Interviewer: The target is a protein from Pancrustacea containing a GST N-terminal domain, and the binder is a 70-residue minibinder.

The target sequence is MPIDLYQLTGSPPCRAVLLTAAALEVDLNLKKVDLATGEHLKPEFIKMNPQHTIPTLDDGGFYLYESRAIMTYLANQYGKKDSLYPKDPKKRALVDQRLFFDLGTLYKSYSDYYVNYP

The starting design is SLPEIVEKAFKFLDPDSEQDLFVLLYILAQFPPDDDEDEEEEFFELFRKYFKDEPLFERFIRIFFKVFRQ

What is the site like?

Designer: It is mostly helical, with nonpolar target residues such as Leu19, Met71 and Leu99 alongside charged Arg15, Arg98 and Asp102. The binder's second helix makes most of the contacts, flanked by its first and fourth. Every structure and binding outcome here is a prediction, and nothing is measured.

Interviewer: Take the binder edits Phe12 to Asp, Leu25 to Tyr and Phe64 to Ile.

Designer: That mutant ranks far lower than the start, with no reliable pose. Originally, Phe12 lies against target Asp102 and Leu25 against target Leu19, which Phe64 grazes. Charge repulsion or crowding could be responsible.

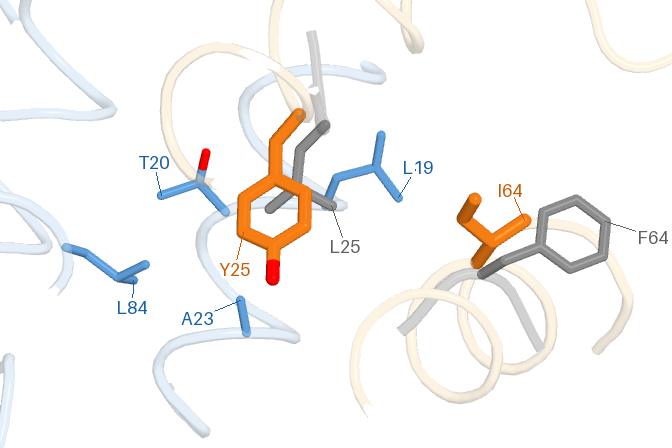
Leu25 to Tyr and Phe64 to Ile near target Leu19 and Thr20, with old side chains gray, new ones orange and target residues blue. Here and below, any dashes link polar atoms that lie close in one sampled model; only those that persist from model to model count as bonds in the text.

Interviewer: What about Gln19 to Glu, Phe22 to Leu and Pro32 to Asp?

Designer: They are predicted to strengthen binding, making this the running best. Position 19 leaves target Pro86 for a salt bridge with Lys91. The smaller Leu22 keeps target Met71, Leu84, Tyr85 and Leu99, giving up Thr20 and Val95. Asp32 only brushes target Arg15, where proline packed, but binder residues 30 and 31 gain backbone hydrogen bonds to that arginine. No single edit can take the credit.

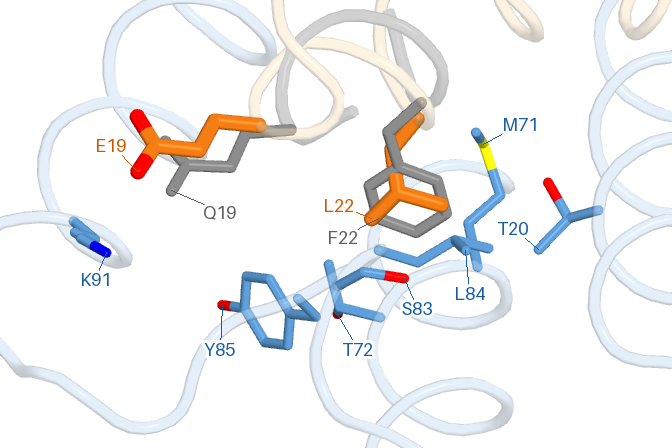
Phe22 to Leu and Gln19 to Glu, with target Met71, Leu84, Tyr85 and Lys91.

Interviewer: And Ala9 to Arg with Gln30 to Glu?

Designer: The pair ranks higher and is carried forward. Ala9 hardly reaches target Leu103, whereas the long arginine forms a salt bridge with target Asp102, perhaps outweighing its closeness to the like-charged Arg68. Glu30 keeps glutamine's contacts with target Arg15 and Tyr107.

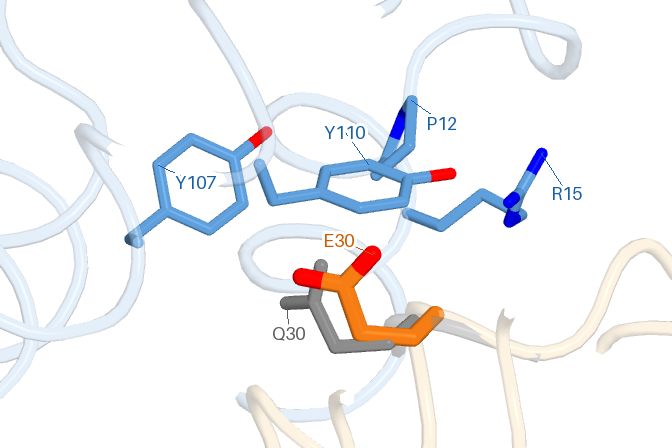
Gln30 to Glu beside target Arg15 and Tyr107.

Interviewer: How do Ala29 to Gly and Phe65 to Tyr fare?

Designer: They rank about level with the running best, which stays. Glycine loses alanine's packing on target Arg15 and Ala16 but keeps the backbone hydrogen bond to Arg15, so the methyl group seems dispensable. Neither residue at 65 steadily touches the target.

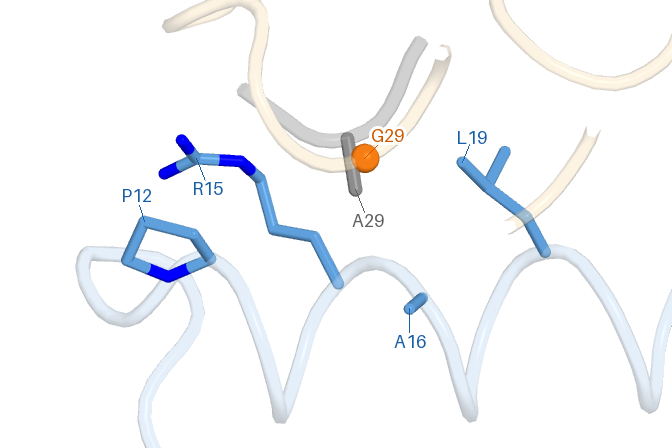
Ala29 to Gly near target Arg15 and Ala16.

Interviewer: Next come Tyr26 to Leu, Ile63 to Val and Phe68 to Tyr.

Designer: This mutant ranks lower. Leu26 keeps target Arg68 and Met71 but lacks tyrosine's wider packing and hydrogen bonds to Ser67 and Arg68. Val63 adds target Ala22 to Leu19 and Ala23. Tyr68 hydrogen-bonds to target Arg15 but loses phenylalanine's contacts with Leu18 and Leu19. Which change costs most is unclear.

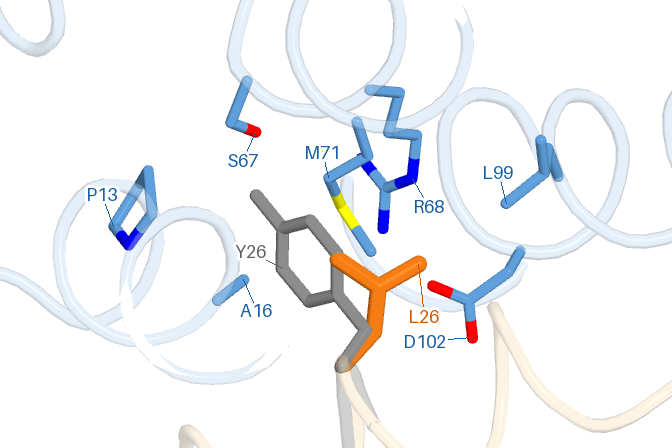
Tyr26 to Leu among target Ser67, Arg68 and Met71.

Interviewer: What happens with Phe31 to Tyr, Pro33 to Gly and Phe64 to Leu?

Designer: Binding is predicted to weaken sharply. Position 31 retains its backbone hydrogen bond to target Arg15, and 64 still touches target Leu19. However, Gly33 loses proline's packing on Arg15, and binder Glu30 loses its bond there. Glycine may loosen the loop, though the other edits could contribute.

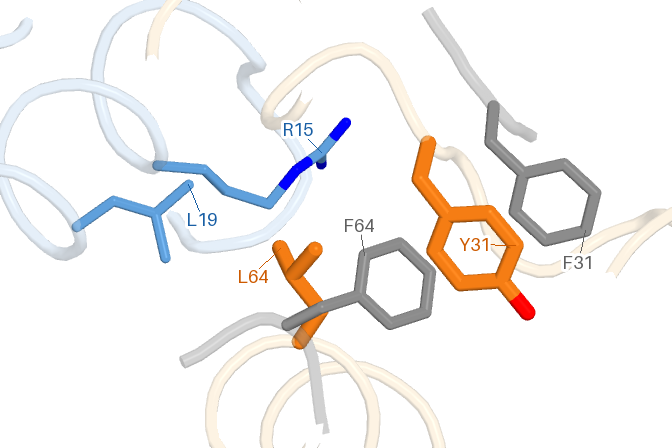
Phe64 to Leu and Phe31 to Tyr by target Arg15 and Leu19, with the old binder laid onto the new pose.

Interviewer: Suppose Glu19 goes to Ile and Ala29 to Thr.

Designer: The ranking falls far lower, and no convincing complex forms. In the running best, Glu19 rests on target Leu94 and Val95, and Ala29 on target Arg15 and Ala16. Threonine branches next to the backbone and may not fit that close approach.

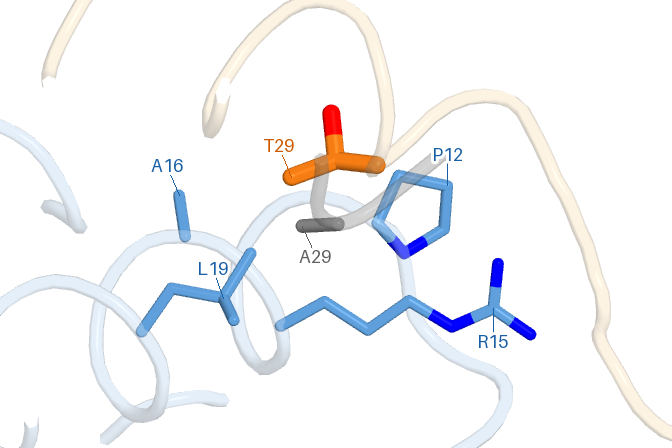
Ala29 to Thr beside target Arg15 and Ala16.

Interviewer: How about Glu18 to Leu, Tyr26 to Trp and Arg59 to Tyr?

Designer: Weaker binding is predicted. Tryptophan covers much the same target surface as tyrosine, but without the hydrogen bonds to Ser67 and Arg68, and binder Glu30 loses its bond to target Arg15. The bigger ring may shift the helix. Leu18 packs more firmly on target Ser83, while position 59 still only grazes target Ala23.

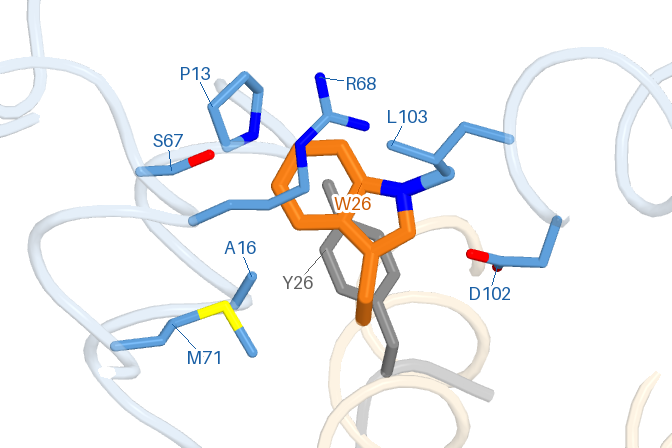
Tyr26 to Trp among target Ser67, Arg68, Met71 and Leu103.

Interviewer: And Glu19 to Ala with Asp20 to Pro?

Designer: That ranks lower than the running best. Alanine loses contact with target Leu94 and Val95. Proline packs on target Val95 and Arg98 but cannot replace aspartate's salt bridge to Arg98. Removing two acids near a positive patch is a plausible cause.

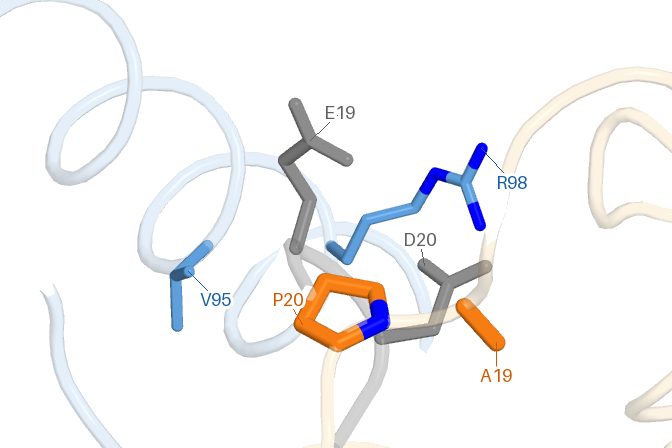
Glu19 to Ala and Asp20 to Pro near target Val95 and Arg98, with the old binder laid onto the new pose.

Interviewer: Consider Ile5 to Met, Phe12 to Tyr and Leu25 to Phe.

Designer: Together they are predicted to weaken binding greatly. Position 5 keeps target Tyr110, and 12 keeps target Arg98 and Phe101. Phe25 spreads from target Thr20 onto Leu19 and Ala23, while binder Phe68 loses target Leu18. The ring may crowd its neighbours, so more contact need not mean a better fit.

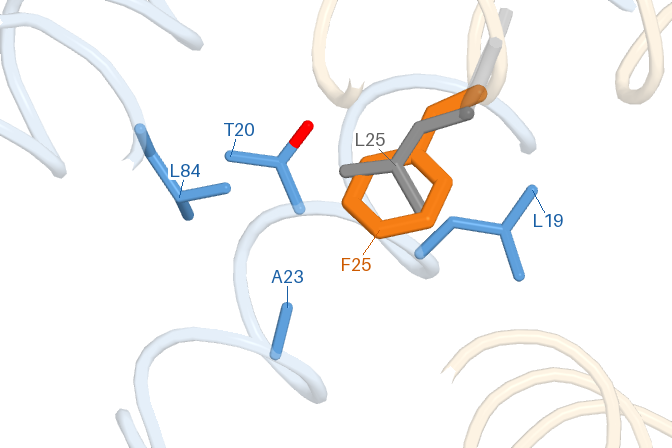
Leu25 to Phe against target Leu19, Thr20 and Ala23.

Interviewer: What do Leu28 to Ile and Lys66 to Met do?

Designer: They rank far lower. Position 28 still packs on target Leu19, though binder Val67 no longer does, and 66 loses a marginal touch on target Ala22. These small contact changes don't explain so large a drop.

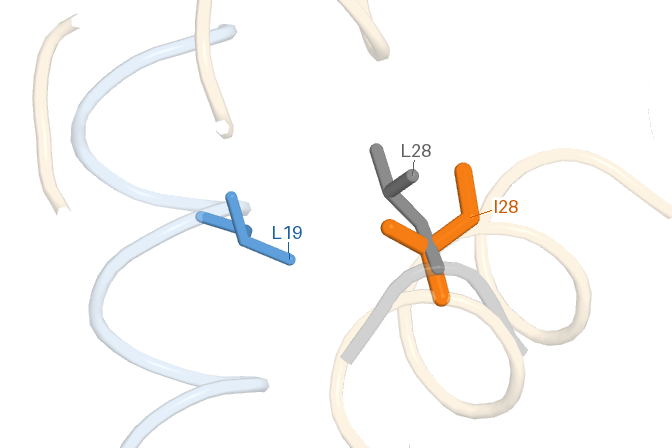
Leu28 to Ile next to target Leu19.

Interviewer: Now Glu30 to Ala, Phe64 to Gln and Val67 to Asp.

Designer: Predicted binding is much weaker, with no dependable pose. Glu30 normally meets target Arg15 and Tyr107. Phe64 and Val67 cover target Leu19, with Val67 also on Leu18. Polar replacements there would be costly to bury and might disturb the binder's fold.

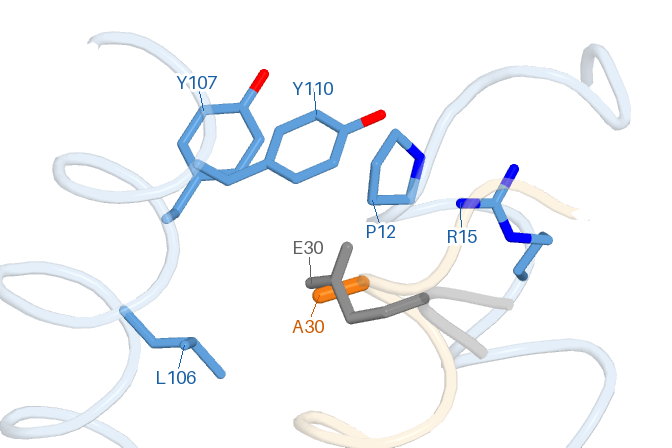
Glu30 to Ala near target Arg15 and Tyr107.

Interviewer: Where do Ile5 to Phe, Val23 to Ala and Arg59 to Tyr land?

Designer: At about the same rank, so they aren't kept. Position 5 moves from target Tyr110 to Tyr107. Ala23 keeps target Arg98 but loses Leu99 and Asp102, and 59 remains peripheral. These positions seem tolerant, unless gains and losses cancel.

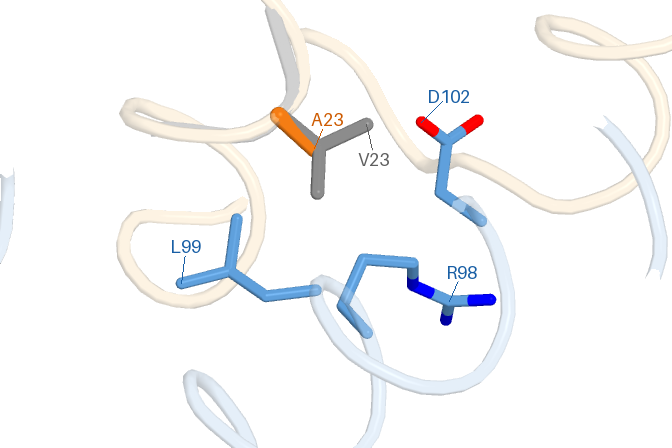
Val23 to Ala by target Arg98, Leu99 and Asp102.

Interviewer: Take Glu19 to Asp, Leu25 to Asn and Ala29 to Lys.

Designer: This ranks far lower and has no credible pose. Aspartate shortens the side chain facing target Leu94 and Val95, and asparagine replaces nonpolar packing on target Thr20. Lysine puts bulk and positive charge where alanine meets target Arg15. Any of these could hurt.

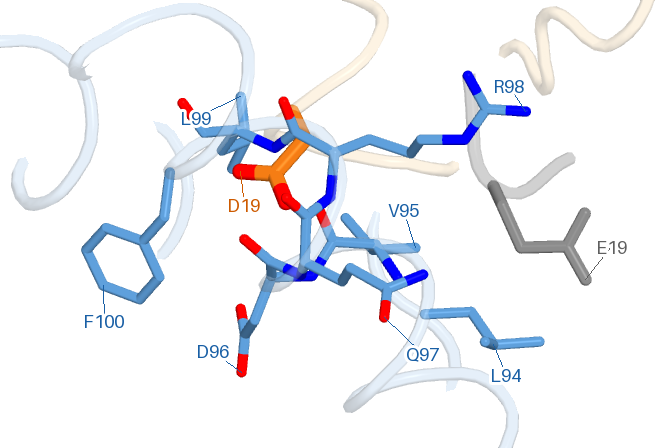
Glu19 to Asp near target Leu94, Val95 and Arg98, with the mutant laid onto the earlier design's pose.

Interviewer: What of Phe12 to Glu, Asp14 to Glu and Tyr26 to Lys?

Designer: Predicted binding is essentially unchanged, and the running best stands. Glu12 loses target Arg98 and Phe101, and 14 loses its faint touch on Arg98. Lys26 packs on target Arg68 and Met71, despite sharing the arginine's charge. Apparently neither aromatic ring is essential, nor are tyrosine's hydrogen bonds.

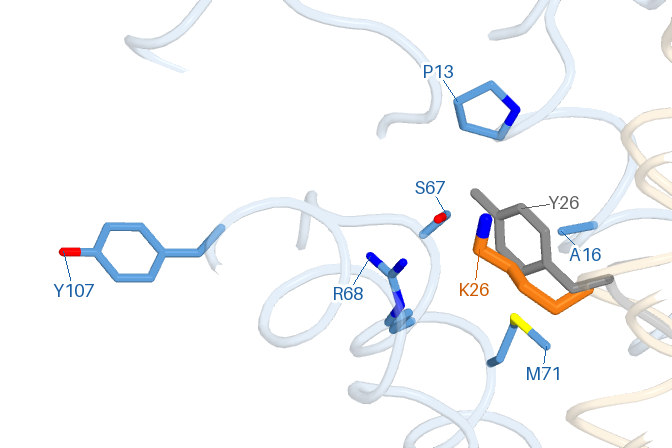
Tyr26 to Lys among target Ser67, Arg68 and Met71.

Interviewer: And Leu21 to Asn, Val23 to Met and Tyr26 to Leu?

Designer: This mutant ranks higher and becomes the running best. Asn21 keeps target Leu84 and adds a hydrogen bond to the backbone of Ser83, which leucine's side chain cannot make. Met23 retains valine's contacts with target Arg98, Leu99 and Asp102. Leu26 settles for target Ala16, Arg68 and Met71. It also appears in an earlier, lower-ranking mutant, so the accompanying edits evidently matter.

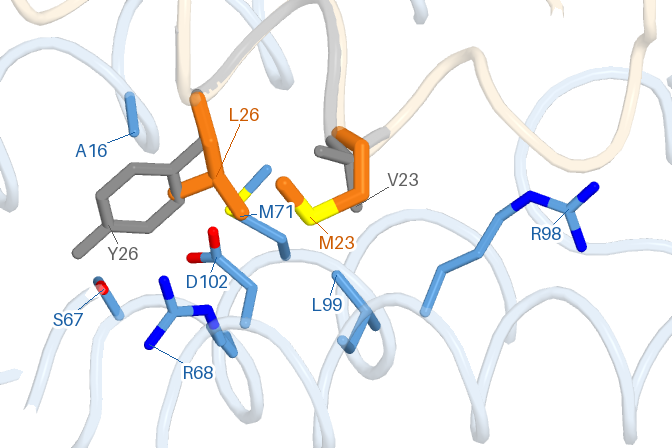
Tyr26 to Leu and Val23 to Met, with target Ala16, Arg68, Met71, Arg98, Leu99 and Asp102.

Interviewer: How about Met23 to Tyr, Ala29 to Ile and Phe31 to Glu?

Designer: They are predicted to weaken binding severely, leaving no trustworthy pose. Tyrosine puts a rigid ring where flexible methionine meets target Arg98, Leu99 and Asp102. Isoleucine may crowd target Arg15 and Ala16, and glutamate changes a loop residue whose backbone bonds to Arg15. Their effects can't be separated.

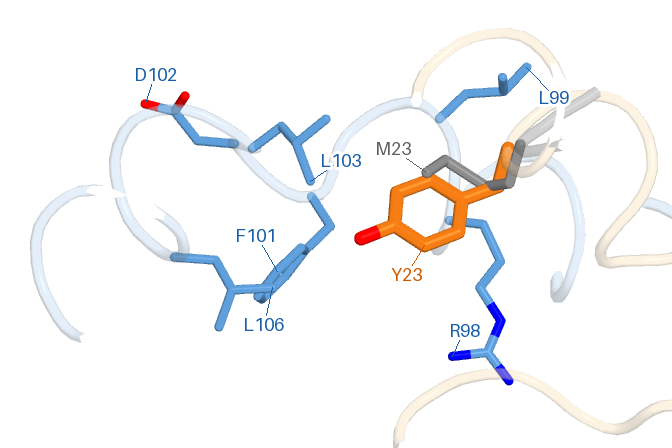
Met23 to Tyr near target Arg98, Leu99 and Asp102.

Interviewer: Which design is best overall?

Designer: The one carrying Ala9 to Arg, Gln19 to Glu, Leu21 to Asn, Phe22 to Leu, Val23 to Met, Tyr26 to Leu, Gln30 to Glu and Pro32 to Asp. It ranks far higher than the start, with a confidently predicted interface.

Its sequence is SLPEIVEKRFKFLDPDSEEDNLMLLLILAEFDPDDDEDEEEEFFELFRKYFKDEPLFERFIRIFFKVFRQ

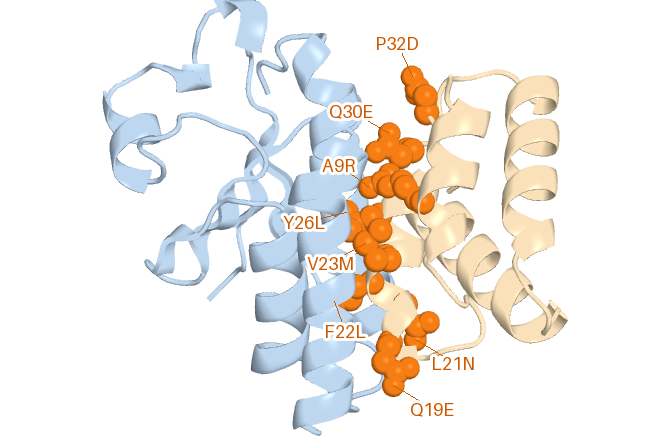
The final complex, with the target pale blue, the binder pale orange and side chains that differ from the start as orange spheres.

Interviewer: So what does this target want from a binder?

Designer: The predictions favor a nonpolar centre with polar partners around it, though grouped edits make each rule an inference. Binder Leu22, Met23 and Leu26 cover the target's Met71 and Leu99 region, and need not be aromatic. Binder Leu25, Leu28, Ile63, Phe64, Val67 and Phe68 surround target Leu19 and seem best left alone, since even mutants with conservative swaps there rank lower.

Around that centre, the favored pairings are binder Arg9 with target Asp102, Asp20 with target Arg98, Glu19 near target Lys91, and Asn21 with the target's Ser83 backbone. Binder residues 29 to 31 hold target Arg15 through backbone hydrogen bonds, with Pro33 packed alongside.

Keep position 29 as small as alanine or glycine, because every mutant with something larger there loses its pose. Avoid rings or polar groups at 25, polar residues at 64 and 67, and giving up the salt bridge at 20.